The target is Immunity protein 50 from Bacillales. Its site, addressed here by a nanobody, spans strands, loops and helices and mixes acidic with hydrophobic side chains.

Target sequence: MEENLKDMDFGYFIGQVVTGVNTDEHAPLVIQFEKGSLIVECPWRLCRNNEIILGETDCISAPDKFTYKEIYKIIGKKKIVGIDNFMGRFFVITFEDQIIFELFHASSYFEGWNLIGDNGFGLFTIPGGEYA

Starting nanobody, numbered sequentially along the chain: EVQLVESGGGTVQPGGSLRLSCEVSGTSFIMYAAGWDRQAPGKQRELVATITSRRPPKYADSVKGRFAISRDKDKNTVYLEMNNLKPEDTAVYYCDVWVLLLDTARLVKSWGQGTQVTVSS

Predicted complex (target, then binder):
């Protein structure tokens, strides 16, 4: 039974490693896992031990210094140890080594993030902070 | 798998206009980004324009102010409005898209077969 009020089971992704981060500036930010992908079209940040170590603002505001390659340097080959979805508006992936990737769906008009598995799993945010 | 069908190419005089279309079809995909590239005889393929969901379109310097890219998400169609065409715009124009294939959860880039644009007096 798939009800909107039930917790999503992210177990398929736990233990998968980050195999790539898209570096093509003409495509969206995509985090690739062994058996899935996370498409990011919303604000995001990476934290380690409760400190922000890289954020979307850095890549937008200082593109000569910060690119998507910095993301892979931080999370590449790291295992997913947890995933938390807070009402579709705040999405958190916890990686090993206490690295946390935080996504903030922040648009009334645009999509935020989508998590896709090759087993048929699909969690798609929609404008306004809901999900399907 | 997705298929891209470009249309709208042709021959025009300098100063003329054309509108290219690229219709994307297939099963179980989501289009996240699109663009147009071109290749003139004897030259390397170059990026002309790109569009994503969150950022303003980007253009090659040689076409800024003359070309406009857009897309219709409901029709899975990408457009390139080309105005004030010059002989140096003569090329084969290729549509490209970044699509997520839902059955494999992989983001892939796909290309059309191209449409000829010729600008001659």
């Amino acid at each position: 039974m798939e009800e909107n009020l039930k917790d999503m089971d992210f177990g398929y992704f736990i233990g998968q490693v980050v195999t790539g981060v898209n570096t093509d500036e003409h495509a969206p930010l995509v985090i690739q896992f062994e058996k899935g992908s996370l498409i990011v079209e919303c604000p995001w940040r990476l934290c380690r031990n409760n400190e922000i170590i890289l954020g979307e603002t850095d890549c937008i505001s200082a593109p000569d210094k910060f690119t998507y390659k910095e993301i892979y340097k931080i999370i590449g080959k790291k295992k997913i140890v947890g995933i938390d979805n807070f009402m579709g508006r705040f999405f958190v992936i916890t990686f090993e080594d206490q690295i946390i990737f935080e996504l903030f769906h922040a648009s009334s008009y645009f999509e935020g993030w989508n998590l896709i598995g090759d087993n048929g799993f699909g969690l798609f945010t929609i404008p306004g902070g809901e999900y399907a | 798998e997705v298929q891209l069908v470009e249309s709208g190419g042709g021959t025009v005089q300098p100063g003329g206009s054309l509108r290219l279309s690229c219709e994307v079809s297939g099963t179980s995909f989501i289009m996240y980004a699109a663009g147009w590239d071109r290749q003139a005889p004897g030259k390397q393929r170059e990026l002309v324009a790109t569009i994503t969901s969150r950022r303003p379109p980007k253009y090659a310097d040689s076409v800024k102010g003359r070309f406009a890219i857009s897309r219709d998400k409901d029709k899975n169609t990408v457009y390139l409005e080309m105005n004030n065409l010059k002989p140096e715009d003569t090329a084969v124009y290729y549509c490209d898209v970044w699509v997520l294939l839902l059955d494999t959860a992989r983001l892939v880039k796909s290309w059309g077969q191209g449409t000829q644009v010729t600008v001659s007096s």

All structures and outcomes here are computed, with no assay behind them. Each variant is built on the baseline, the best design so far, and judged against it. Mutations are always in the binder, and the partners they contact belong to the target.

Problem: Arg54 in CDR2 hydrogen-bonds to the Glu41 backbone and forms a salt bridge with Glu56. In CDR3, Trp98 lies against Asp24 and Ala27, and Leu107 against Val30. Briefly, what does R54K+W98I+L107I do to binding?

Solution: It is predicted to impair it severely. No reliable complex emerges, so we cannot assign blame among the mutations.

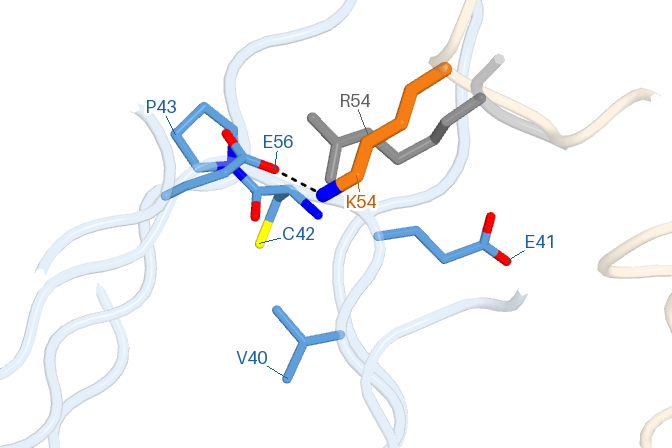
R54K near target Glu41, Cys42 and Glu56, with the old side chain gray, the new one orange and target residues blue. Only one of the repeated predictions is pictured each time, with dashes for its possible hydrogen bonds; a bond that most other predictions lack is treated as absent in the text.

Problem: Tyr32 in CDR1 contacts Pro28, Ile39 and Glu41 and hydrogen-bonds to Asn114, while Thr52 in CDR2 only grazes His26. Would Y32F+T52R make the binder better?

Solution: Probably yes, by a large predicted margin, and this becomes the baseline. The pose shifts. Phe32 gives up the hydrogen bond but adds Glu111, and Arg52 hydrogen-bonds to Tyr68 and the backbone of Glu25 and Ala27. Arginine's reach plausibly helps, though neither mutation is tested alone.

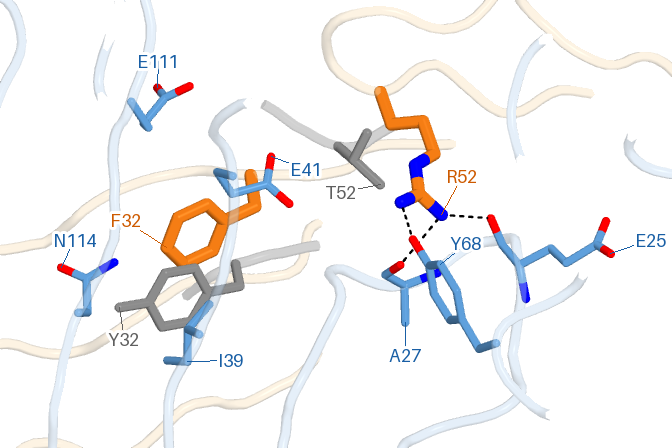
Y32F+T52R with target Glu25, Ala27, Ile39, Glu41 and Tyr68.

Problem: Arg52 holds those hydrogen bonds, and Arg55, also in CDR2, rests on Ile60. Is there any binding benefit from R52F+R55H?

Solution: None; it is a large predicted liability. His55 keeps Ile60, but Phe52 merely leans on His26. A phenyl ring cannot donate arginine's hydrogen bonds, which may explain the loss.

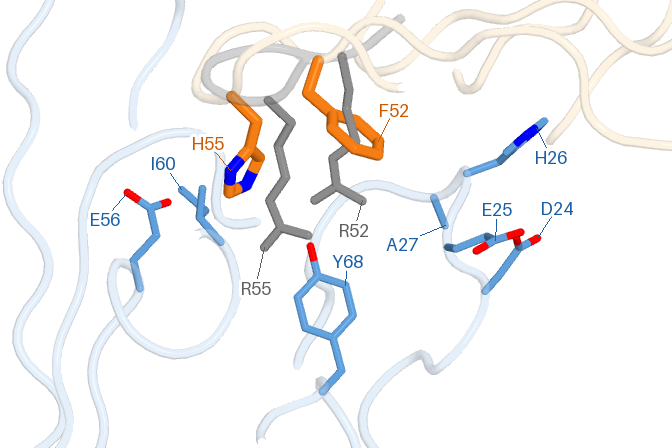
R52F+R55H with target Glu25, His26, Ile60 and Tyr68.

Problem: Ala105 in CDR3 sits against Ile116 and Phe124. How does A105M affect affinity?

Solution: Predicted affinity decreases. Met105 touches Ile116 and Gly122, and both it and the binder's Leu100 lose Phe124. The longer side chain may crowd this hydrophobic patch.

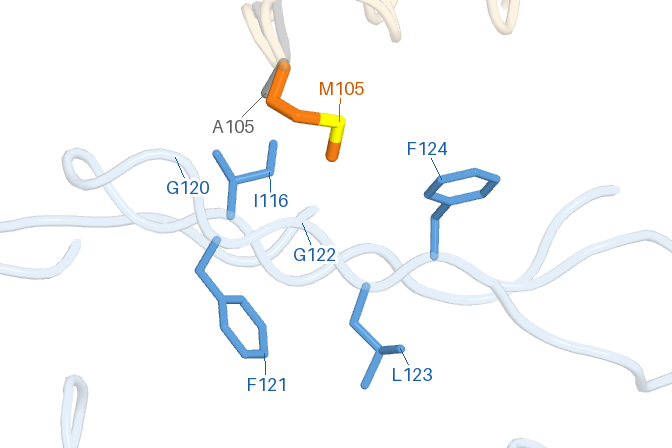
A105M with target Ile116, Gly122 and Phe124.

Problem: Arg54 now hydrogen-bonds to the Glu41 and Cys42 backbone, touches Pro43 and pairs with Glu56. Leu107 covers Pro28 and Ile39. What does R54Q+L107M do to binding?

Solution: It greatly impairs modelled binding. Met107 keeps its partners, while Gln54 keeps the Glu41 backbone but turns from Pro43 and Glu56 toward Phe110 and Glu111. That departure is the likelier cause, though not isolated.

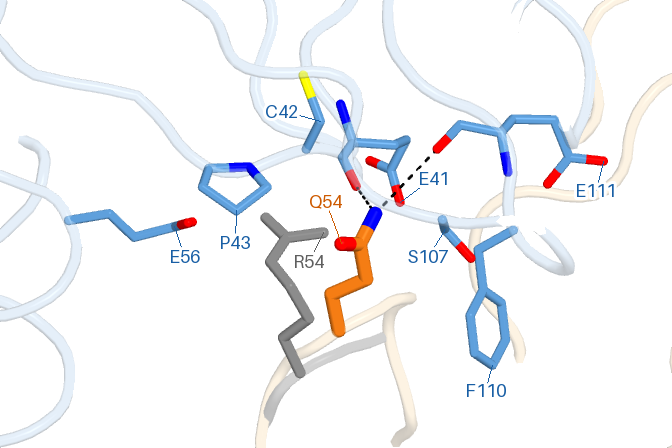
R54Q with target Glu41, Glu56, Phe110 and Glu111.

Problem: Take Arg54 alone, spanning Glu41, Cys42, Pro43 and Glu56. Would R54N improve the binder?

Solution: Probably not; it looks far worse, with no dependable pose. Asparagine is likely too short to fill this space.

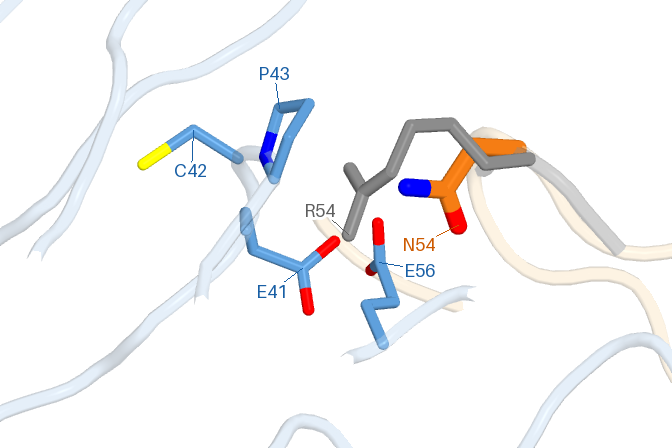
R54N laid onto the earlier design's pose, with target Glu41, Cys42, Pro43 and Glu56.

Problem: Phe32 contacts Pro28, Ile39, Glu41 and Glu111, and Arg54 reaches Glu56. Leu100 in CDR3 nestles among Ile39, Asn114, Ile116 and Phe124. Does F32L+R54I+L100D bring any benefit?

Solution: No, it is predicted to do serious harm. Leu32 loses Glu111, Ile54 merely touches Cys42 and Pro43, and Asp100 retains only a hydrogen bond to Asn114. A charge on that hydrophobic patch is probably costly, but all the mutations shed contacts.

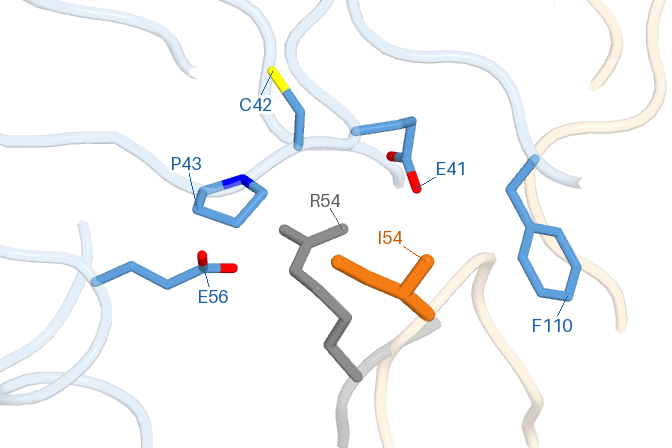
R54I with target Glu41, Cys42, Pro43 and Glu56.

Problem: Phe32 lies over Pro28 and Ile39, Arg54 pairs with Glu56, and Lys58 in CDR2 pairs with Glu25. What is the effect of F32R+R54W+K58E on affinity?

Solution: Computed affinity falls sharply. Arg32 touches only Glu41, and Glu58 trades the salt bridge for a hydrogen bond to His26. Trp54 keeps the Glu41 backbone bond and lies against Glu56 and Ile60. The lost hydrophobic cover and the charge reversal are both plausible causes.

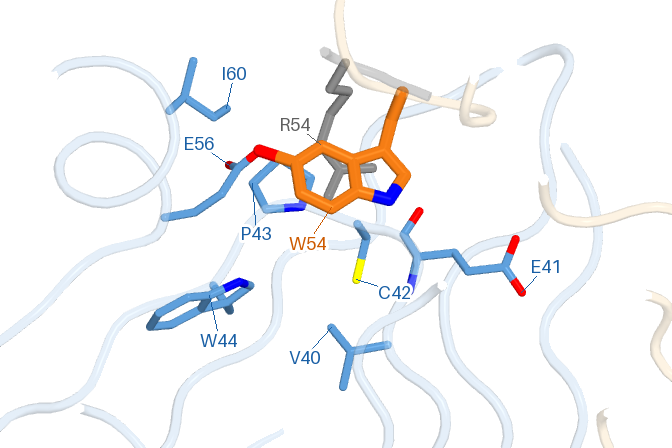
R54W with target Glu41, Cys42, Glu56 and Ile60.

Problem: Arg52 bonds to Glu25, Ala27 and Tyr68, and Leu100 sits among Ile39, Ile116 and Phe124. Briefly, how does R52I+L100K affect binding?

Solution: It badly impairs predicted binding, leaving no credible pose. Removing hydrogen-bond donors and putting a charge on a hydrophobic surface could each be responsible.

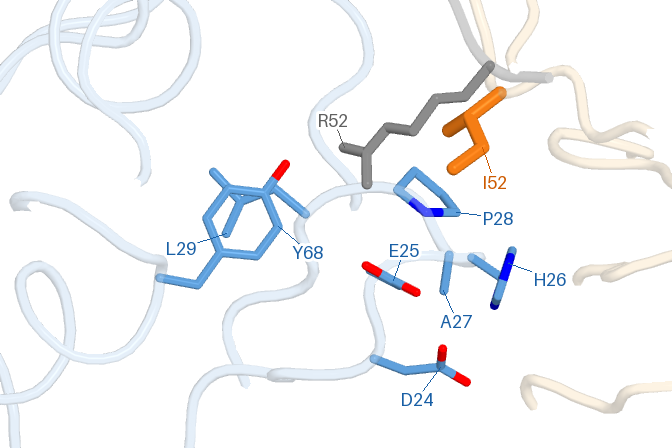
R52I with target Glu25, Ala27 and Tyr68.

Problem: Thr50 in CDR2 touches His26 and hydrogen-bonds to it. Would T50Y make the binder better?

Solution: Probably yes: it is predicted to be better and becomes the baseline. Tyr50 rests on His26 without the hydrogen bond, and the binder's Leu47 loses its contact there. A broad ring may cover the histidine better than threonine does.

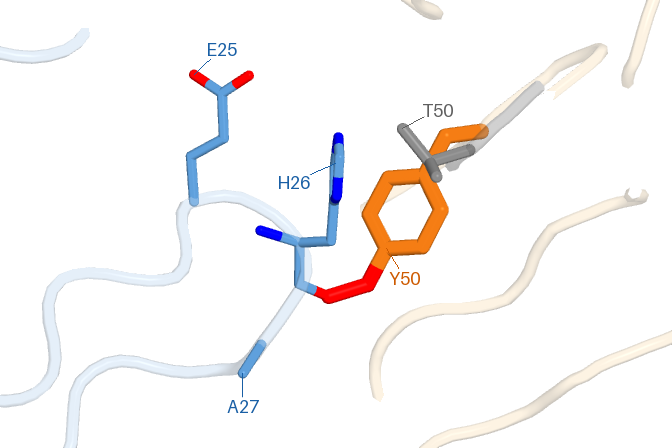
T50Y with target Glu25, His26 and Ala27.

Problem: Ile30 in CDR1 only brushes Glu111, Asn114, Phe124, Thr125 and Ile126. Is there any benefit from I30R?

Solution: None; the predicted penalty is large. Yet Arg30 packs against Glu111, Phe124 and Ile126 and hydrogen-bonds to Asn114 and the Thr125 backbone, so its own contacts do not explain the result. The cost may lie elsewhere: the binder's Phe32 and Ser53 lose Glu111, and Arg52 loses a salt bridge to Glu41 present in the baseline.

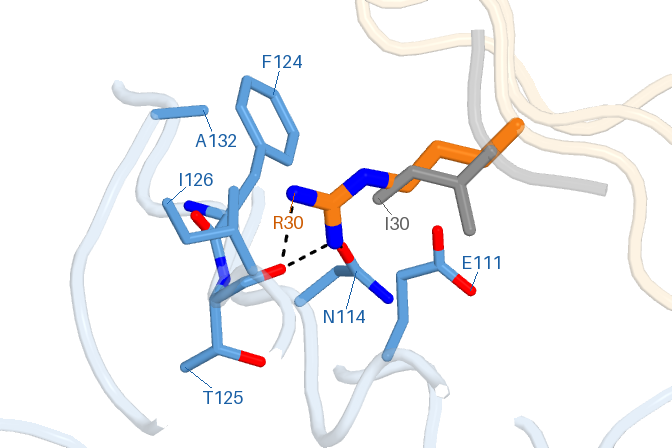
I30R with target Glu111, Asn114, Phe124, Thr125 and Ile126.

Problem: Tyr50 covers His26, Arg52 links Glu25, Ala27, Glu41 and Tyr68, and neighboring Ser53 touches Phe110 and hydrogen-bonds to Glu111. How does Y50I+R52K+S53Y affect affinity?

Solution: Expected affinity drops steeply, and no trustworthy pose remains. Lysine keeps the charge but lacks arginine's broad hydrogen-bonding head, though the other mutations could matter as much.

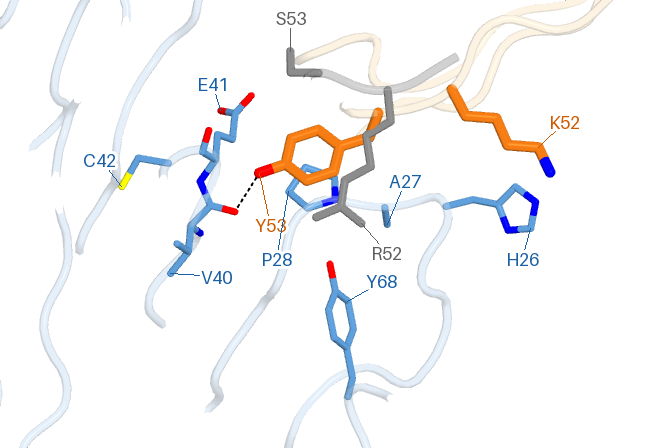
S53Y+R52K with target Ala27, Glu41 and Tyr68.

Problem: Phe32 fits against Pro28, Ile39, Glu41 and Glu111, Arg52 holds its polar network, and Leu102 in CDR3 touches Phe124. What does F32W+R52G+L102F do to binding?

Solution: It is predicted to weaken it greatly, again without a reliable complex. Glycine removes the side chain behind that network, and the larger rings may fit poorly.

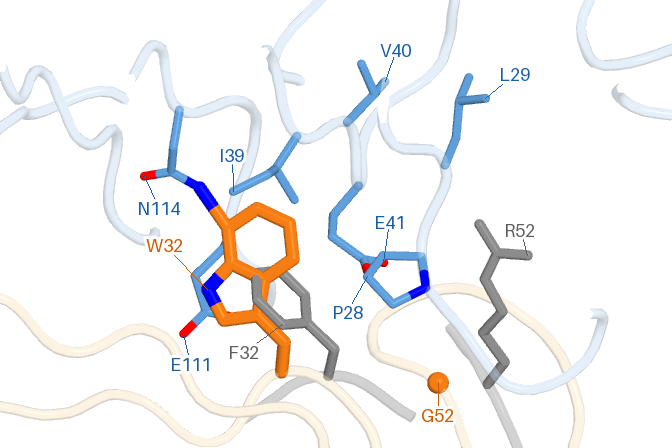
F32W+R52G with target Pro28, Ile39, Glu41 and Glu111.

Problem: Met31 in CDR1 grazes Glu111, Phe32 packs against it, and Tyr50 rests on His26. Would M31F+F32Y+Y50T improve the binder?

Solution: Probably not; it looks far worse. Phe31 remains peripheral, while Tyr32 and Thr50 regain their starting hydrogen bonds to Asn114 and His26. However, Tyr32 loses Glu111 and the binder's Arg52 loses its Glu41 salt bridge. Undoing the helpful T50Y likely contributes.

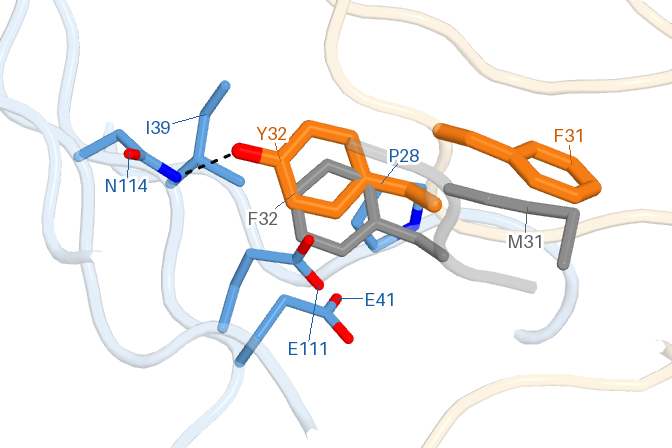
F32Y+M31F with target Ile39, Glu41, Glu111 and Asn114.

Problem: Ile30 lightly touches the area around Phe124, and Arg52 bonds to Tyr68 and nearby partners. Does I30W+R52W offer any benefit?

Solution: No, it is a large predicted liability, with no convincing pose. Either bulky ring could be at fault, though every variant replacing Arg52 has fared badly.

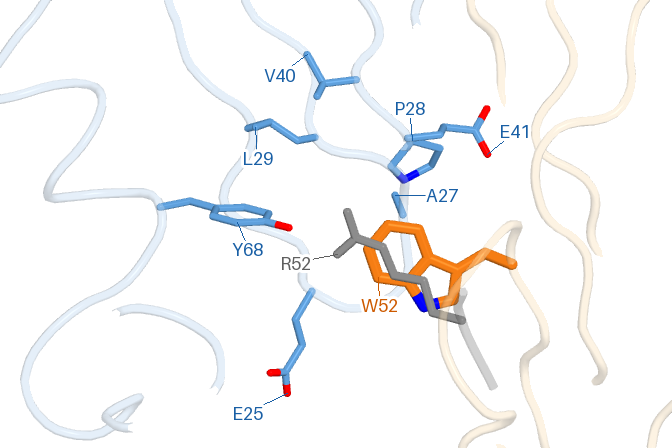
R52W with target Glu25, Ala27, Glu41 and Tyr68.

Problem: Arg54 and Arg55 both form salt bridges with Glu56. The former also grips the Glu41 and Cys42 backbone, and the latter touches Ile60. What is the effect of R54K+R55P on affinity?

Solution: Predicted affinity decreases greatly, and the pose is uncertain. Lysine may not reproduce the backbone bonds, while proline removes a charge and could distort CDR2.

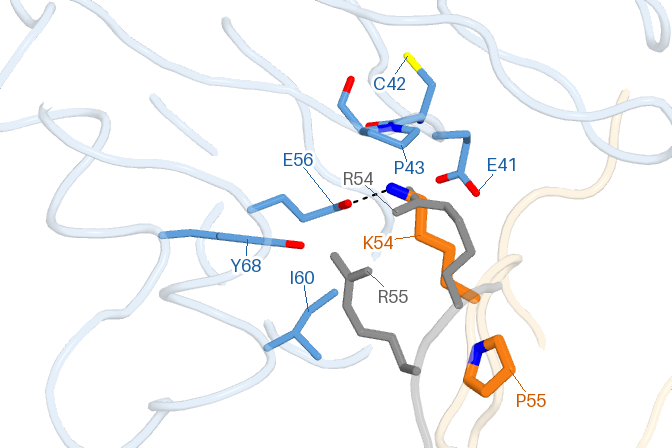
R54K+R55P with target Glu41, Cys42, Glu56 and Ile60.

Problem: Ile30 skims Phe124 and its neighbors, Arg54 spans Glu41 to Glu56, and Ala105 touches Ile116 and Phe124. Briefly, how does I30L+R54W+A105S affect binding?

Solution: It improves predicted binding and becomes the baseline. Leu30 stays peripheral, and Ser105 keeps only Ile116. Trp54 retains the Glu41 backbone bond and spreads across Pro43, Glu56, Ile60 and Phe110, while the binder's Arg52 loses its backbone bonds and salt bridge. The ring's broad packing may compensate, though no mutation is isolated. The earlier loss with R54W may therefore reflect the mutations accompanying it.

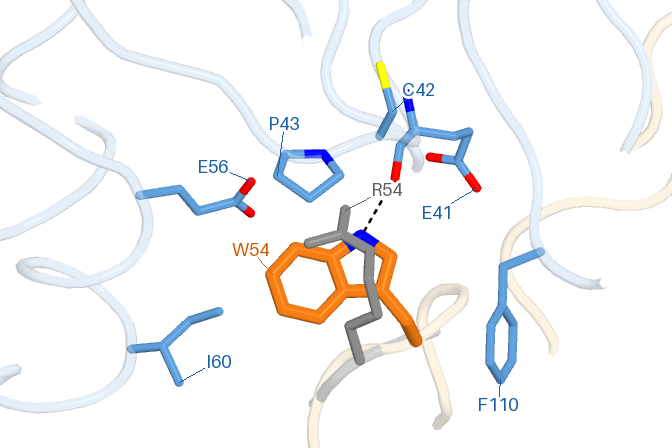
R54W with target Glu41, Pro43, Glu56, Ile60 and Phe110.

Problem: Leu107 packs against Pro28 and Ile39. Would L107V make the binder better?

Solution: Probably not; it looks far worse, and no reliable pose is found. Valine is shorter and branches closer to the backbone, so it likely cannot fill the same space.

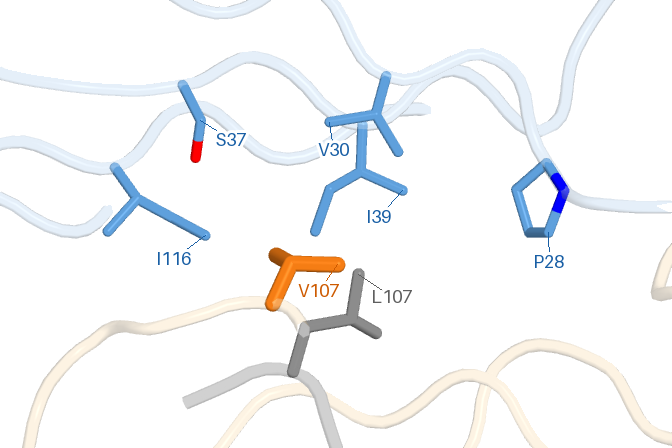
L107V with target Pro28, Val30 and Ile39.

The best design overall carries I30L+Y32F+T50Y+T52R+R54W+A105S. It is predicted to be far better than the start, with a confidently modelled interface.

Final sequence: EVQLVESGGGTVQPGGSLRLSCEVSGTSFLMFAAGWDRQAPGKQRELVAYIRSWRPPKYADSVKGRFAISRDKDKNTVYLEMNNLKPEDTAVYYCDVWVLLLDTSRLVKSWGQGTQVTVSS

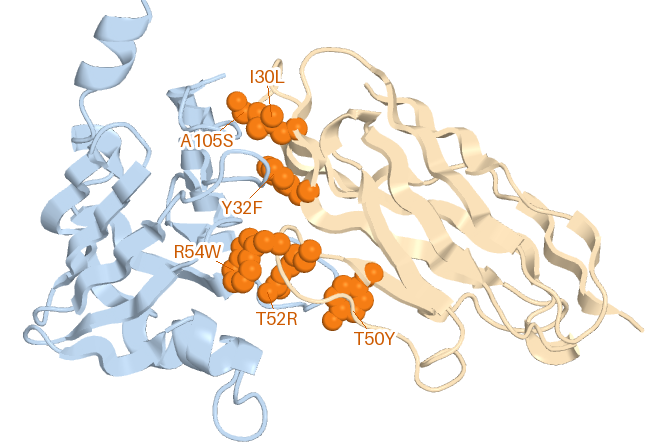
The final complex, with the target pale blue, the binder pale orange and side chains that differ from the start as orange spheres.

What, then, does this target want? The predictions favor hydrophobic cover for its Pro28, Ile39 and Phe124, supplied by the binder's Phe32, Leu100, Leu102 and Leu107. In CDR2 they favor tyrosine at 50 against His26, arginine at 52 reaching Tyr68, and a large side chain at 54, tryptophan or arginine, that hydrogen-bonds to the Glu41 backbone and extends to Glu56. The target's acids are met by the binder's Arg55 at Glu56, and by framework Arg71 and Lys73 at Glu111.

Single mutations argue against arginine at binder position 30, asparagine at 54, methionine at 105 and valine at 107. Combined mutations suggest, less firmly, that we avoid replacing Arg52 or putting charges at 32 and 100. In these models, an extra hydrogen bond counts for little unless the surrounding fit survives.